The starting design was a 75-residue minibinder that sat against a bacterial N-acetylmuramoyl-L-alanine amidase, pairing its first strand with the target's backbone while a helix and a loop made further contacts. All structures and binding outcomes here were predicted from modeled complexes, not measured.

Target: MSKICIDPGHGGSDPGAIGPGGTKEKDITLAVALKVGEKLKANGLEVVFTRANDNPGFPQDQRQNLAKRVSIANMAKVDLFVSIHCNSAVDQQAHGTETYYYKLGYNGEKLARAIQDEMLKATGLYNRGVKTANFYVIKYTQMPAALVEMAFISNPAEEKLLASIEFQEKAVTAIAKGICNYAGIEYQELPPNLSPWAKEAWIWGVEKGIIDGSRPKGTITREEVITMIYRAIKNLQEG

Starting binder: MKNITEEELIDLLAKNDRVARYYKKDDVFYAYPGKEHSPFLDKFTFYFDGDNLYVSKNGKKLVSKDPPELEELLK

In the binder's strand, Ala20 and Tyr22 made backbone hydrogen bonds with target Asn134 and Thr132. The binder's first helix rested on target Lys103 and Leu104, and its loop residues Glu36 and His37 lay near target Leu66, His85 and Phe135. This design was the first template, meaning the best design so far, on which each trial was built and against which it was judged.

The first trial was Ile4Leu/His37Asp. Ile4 had no steady contact, while His37 lay against target His85 and Phe135. The variant was predicted to perform like the template and was not kept. The pose shifted: Asp37 hydrogen-bonded to the backbone of target Val90 and Asp91, while binder Glu36 lost its partners and approached the like-charged target Glu98. Gains and losses may have canceled.

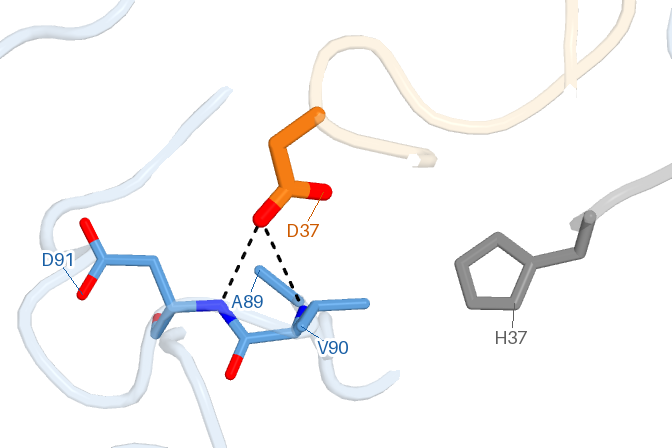
His37Asp near target Ala89, Val90 and Asp91 (blue), with the old side chain (gray) overlaid on the pose of the new (orange). In every panel, a dashed line is a polar contact in that particular model; the description keeps to bonds found in a majority of the models.

Tyr22Phe/Tyr23Gln altered the strand. Tyr22 had nestled against target Lys103, Thr132, Ala133 and Asn134, its side chain hydrogen-bonding to Asn134, and Tyr23 had touched target Lys131. The predicted effect was strongly unfavorable for binding. No reliable pose emerged, and this trial alone could not separate the two mutations.

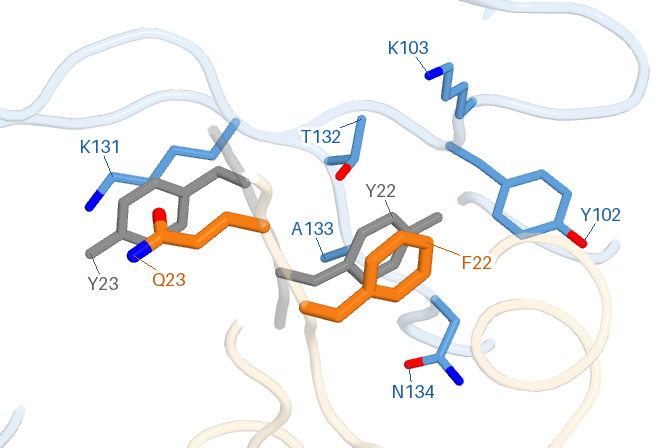
Tyr22Phe/Tyr23Gln with target Lys103, Lys131, Thr132 and Asn134.

Tyr22Asn/His37Leu replaced the same tyrosine, along with the histidine beside target His85 and Phe135. The modeling pointed to a large loss in affinity and could not place the binder with confidence. Asparagine was probably too short to fill the ring's space, though Leu37 may have contributed.

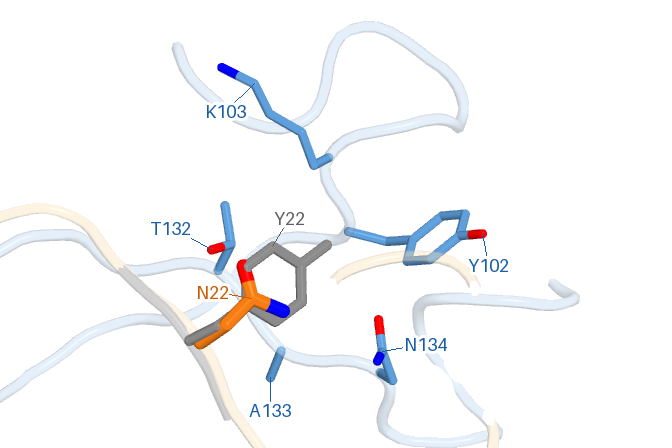
Tyr22Asn, overlaid on the earlier pose, with target Lys103, Thr132 and Asn134.

Tyr22Pro/His37Glu changed the same pair, including the backbone that bonded to target Thr132. This binder was predicted to fall far short of the template, and its position was uncertain. Proline lacks the amide hydrogen used in strand pairing, and Glu37 may have been repelled by target Glu25 and Glu149.

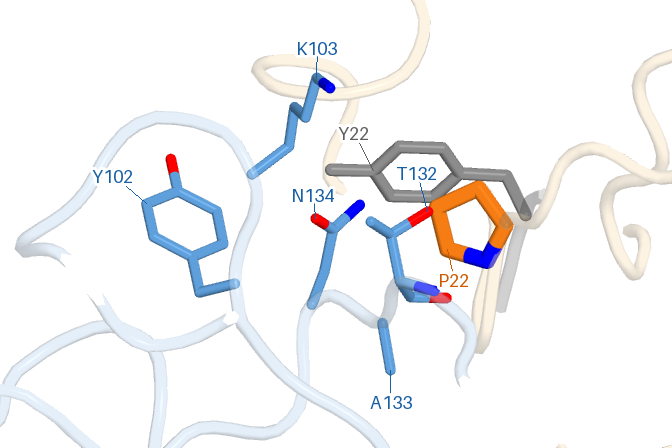
Tyr22Pro, overlaid on the earlier pose, with target Thr132, Ala133 and Asn134.

Tyr22Phe alone removed just the hydroxyl that bonded to target Asn134. Its computed effect on binding was highly unfavorable, again without a dependable pose. An aromatic ring was apparently not enough, and a need for the precisely placed hydroxyl would fit all the replacements tried here.

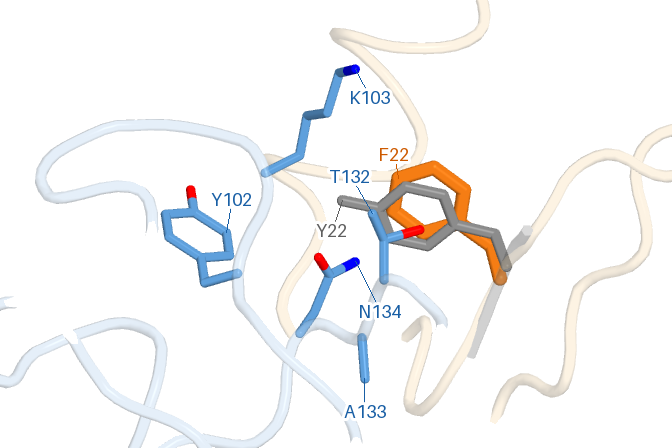
Tyr22Phe with target Lys103, Ala133 and Asn134.

Glu36Asp/His37Arg changed the loop. Glu36 had touched target Leu66 and bonded to the backbone of target Tyr136, while His37 had only packed against target His85 and Phe135. A gain in affinity was predicted, and the variant became the template. Asp36 kept the backbone bond and now leaned on target Phe135. Arg37 retained the histidine's packing, added salt bridges to target Glu25 and Glu149, and hydrogen-bonded to target His10, His85 and the Cys86 backbone. A long, positive side chain seemed to suit this acidic, polar pocket, although the two mutations were not tested separately. The gain came despite binder Arg21 losing its hydrogen bond to target Tyr100 and binder Phe40 leaving target Phe152.

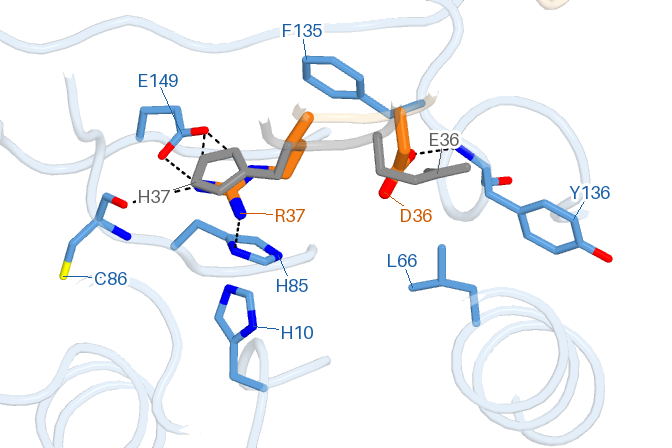
Glu36Asp/His37Arg with target His10, His85, Cys86, Phe135, Tyr136 and Glu149.

In Tyr23Trp/Tyr54Glu/Asp66Tyr, only Tyr23 had been in steady contact, with target Lys131. The variant was predicted to outperform the template, and all three mutations were carried forward. Trp23 still lay against that lysine, while Glu54 and Tyr66 made no lasting contact. The broader ring may have covered the lysine's aliphatic chain better, but the contacts did not reveal which mutation helped.

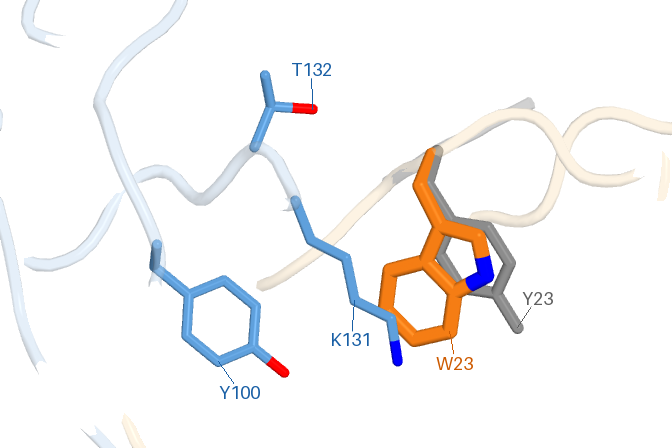
Tyr23Trp with target Tyr100, Lys131 and Thr132.

Ile10Val/Asp11Glu/Ala14Ile altered the helix. Ile10 had rested on target Lys103, Asp11 had grazed target Leu104, and Ala14 had touched that leucine while bonding through its backbone to target Tyr102. The modeled effect was markedly unfavorable for binding, with no well-defined complex. A branched residue in alanine's place may have crowded the helix away, though no mutation was isolated.

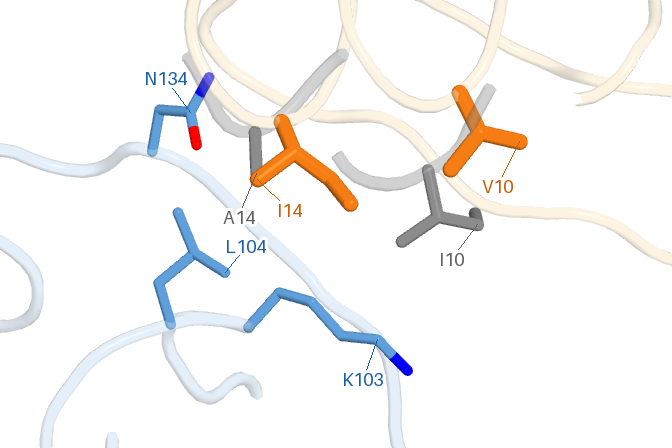
Ile10Val/Ala14Ile with target Lys103, Leu104 and Asn134.

Tyr22Thr/Asp36Tyr/Arg37Leu replaced residues that had engaged target Asn134, Tyr136 and the acidic pocket, respectively. The prediction was a steep loss in affinity. No convincing pose remained, plausibly because the polar contacts of strand and loop were disturbed together.

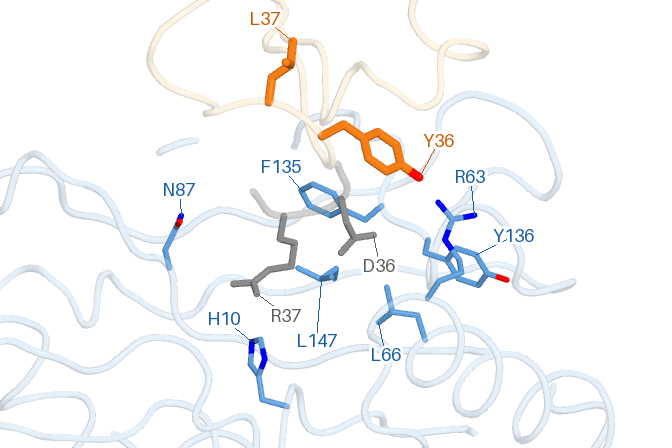
Asp36Tyr/Arg37Leu, overlaid on the earlier pose, with target His10, Leu66, Phe135 and Tyr136.

Ala14Tyr/Arg37Leu exchanged the alanine beside target Leu104 and the arginine that bridged target Glu25 and Glu149. The binder was expected to underperform the template by a wide margin and could not be positioned reliably. Leucine cannot form salt bridges, and tyrosine may have been too bulky at the helix contact; either could have been responsible.

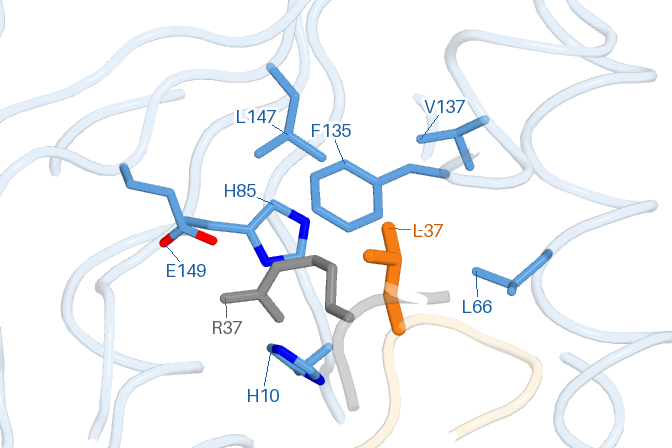
Arg37Leu with target His10, His85, Phe135, Leu147 and Glu149.

Ile10Phe/Asp11Glu/Arg21Pro changed the helix near target Lys103 and Leu104, and the strand arginine lying against target Tyr100 and Phe135. The predicted effect on binding was severely unfavorable, and the pose was unresolved. Proline may have distorted the strand as well as removing that packing, but the helix mutations could have shared the blame.

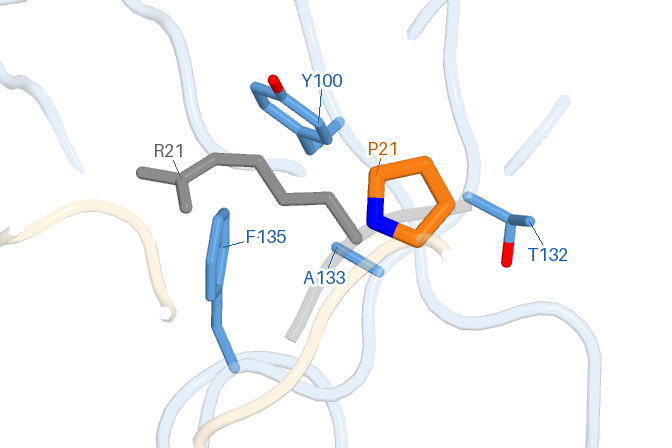
Arg21Pro with target Tyr100, Thr132, Ala133 and Phe135.

Asp36Ser shortened and neutralized the residue that had touched target Phe135 and bonded to the backbone of target Tyr136. A large drop in affinity was predicted. Ser36 held no steady contact, and neighboring Arg37 lost its bond to the backbone of target Cys86, although binder Arg21 regained its bond to target Tyr100. Since glutamate and aspartate had both reached the target's backbone, a carboxylate here probably helped hold the loop in place.

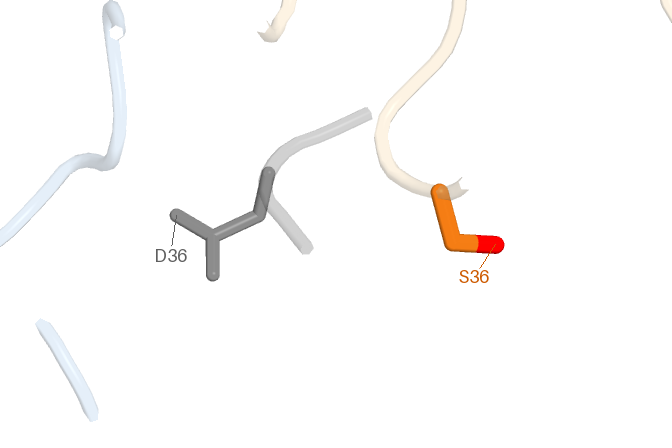
Asp36Ser, with the old binder overlaid on the new pose.

Arg21His changed only the side chain lying against target Tyr100 and Phe135. The variant was computed to perform far below the template, with no trustworthy pose. The short, stiffer histidine presumably could not reproduce arginine's reach or its positive charge beside these aromatic rings.

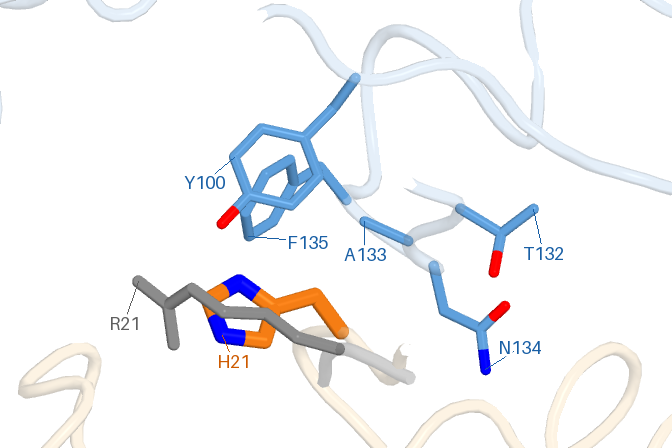
Arg21His with target Tyr100, Asn134 and Phe135.

Leu13Tyr enlarged a helix residue whose backbone had bonded to target Asn134. The predicted effect was very unfavorable for binding, and the binder's placement became doubtful. A backbone contact did not explain this; the larger ring may have upset the binder's own packing.

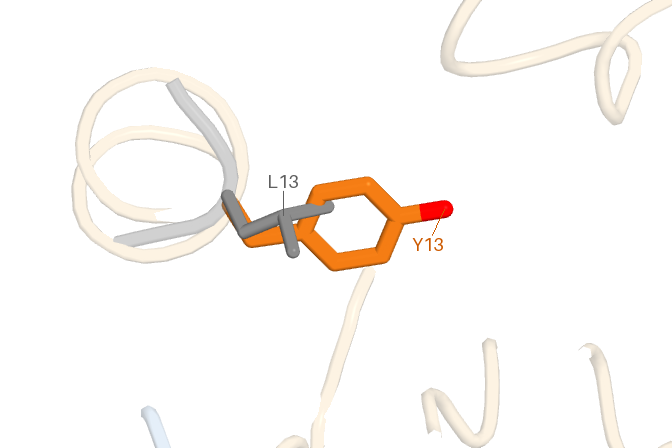
Leu13Tyr in close-up.

Asp17Pro/Trp23Tyr/Arg37Gly replaced the aspartate salt-bridged to target Lys139, the tryptophan on target Lys131 and the arginine in the acidic pocket. The calculation suggested a heavy loss in affinity and yielded no clear pose. Tyr23 had been compatible with the earlier poses, so removing the salt-bridging side chains was the likelier cause.

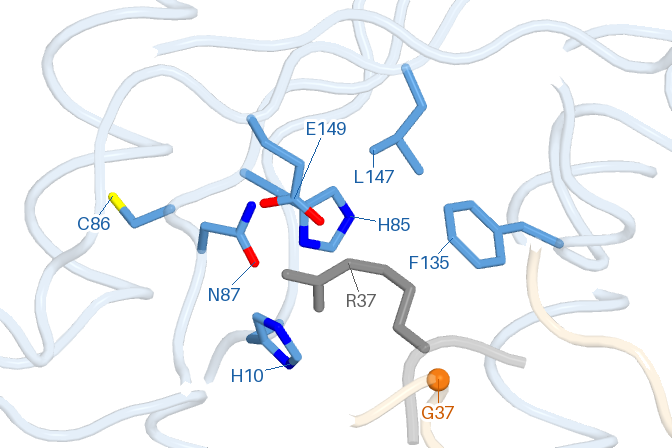
Arg37Gly, overlaid on the earlier pose, with target His10, His85, Cys86 and Glu149.

Phe40Pro replaced a loop residue that by then only brushed target Tyr100. The variant was predicted to outperform the template and was kept. Pro40 made no steady contact, so direct interactions did not explain the gain. It may have stiffened the loop carrying Asp36 and Arg37.

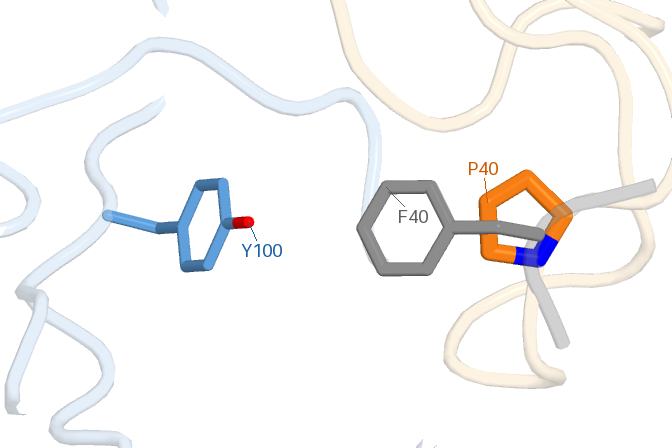
Phe40Pro with target Tyr100.

The best design overall thus carried Tyr23Trp/Glu36Asp/His37Arg/Phe40Pro/Tyr54Glu/Asp66Tyr. It was predicted to bind far better than the start, with a confidently modeled interface.

Final binder: MKNITEEELIDLLAKNDRVARYWKKDDVFYAYPGKDRSPPLDKFTFYFDGDNLEVSKNGKKLVSKYPPELEELLK

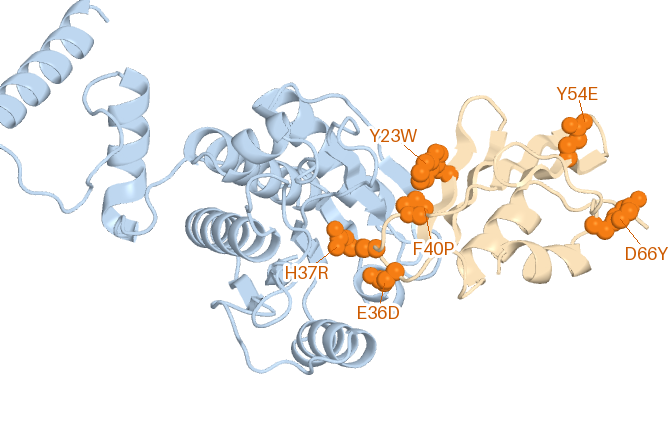
The final complex, with the target pale blue, the binder pale orange and the side chains that differ from the start as orange spheres.

The predictions favored a binder anchored by both strand and loop. On the strand, they called for tyrosine at 22 to hydrogen-bond to target Asn134, arginine at 21 against target Tyr100 and Phe135, and an aromatic ring at 23 over target Lys131. In the loop, they favored arginine at 37 reaching target Glu25 and Glu149, aspartate at 36 bonding to the backbone of target Tyr136, and proline at 40. The best design also kept Leu13, the small Ala14 and the salt bridge from Asp17 to target Lys139. The clearest changes to avoid were Tyr22Phe, Arg21His, Asp36Ser and Leu13Tyr, each predicted to be very costly alone. Bulk at 14, proline in the strand and leucine or glycine at 37 were also disfavored, though only tested alongside other mutations.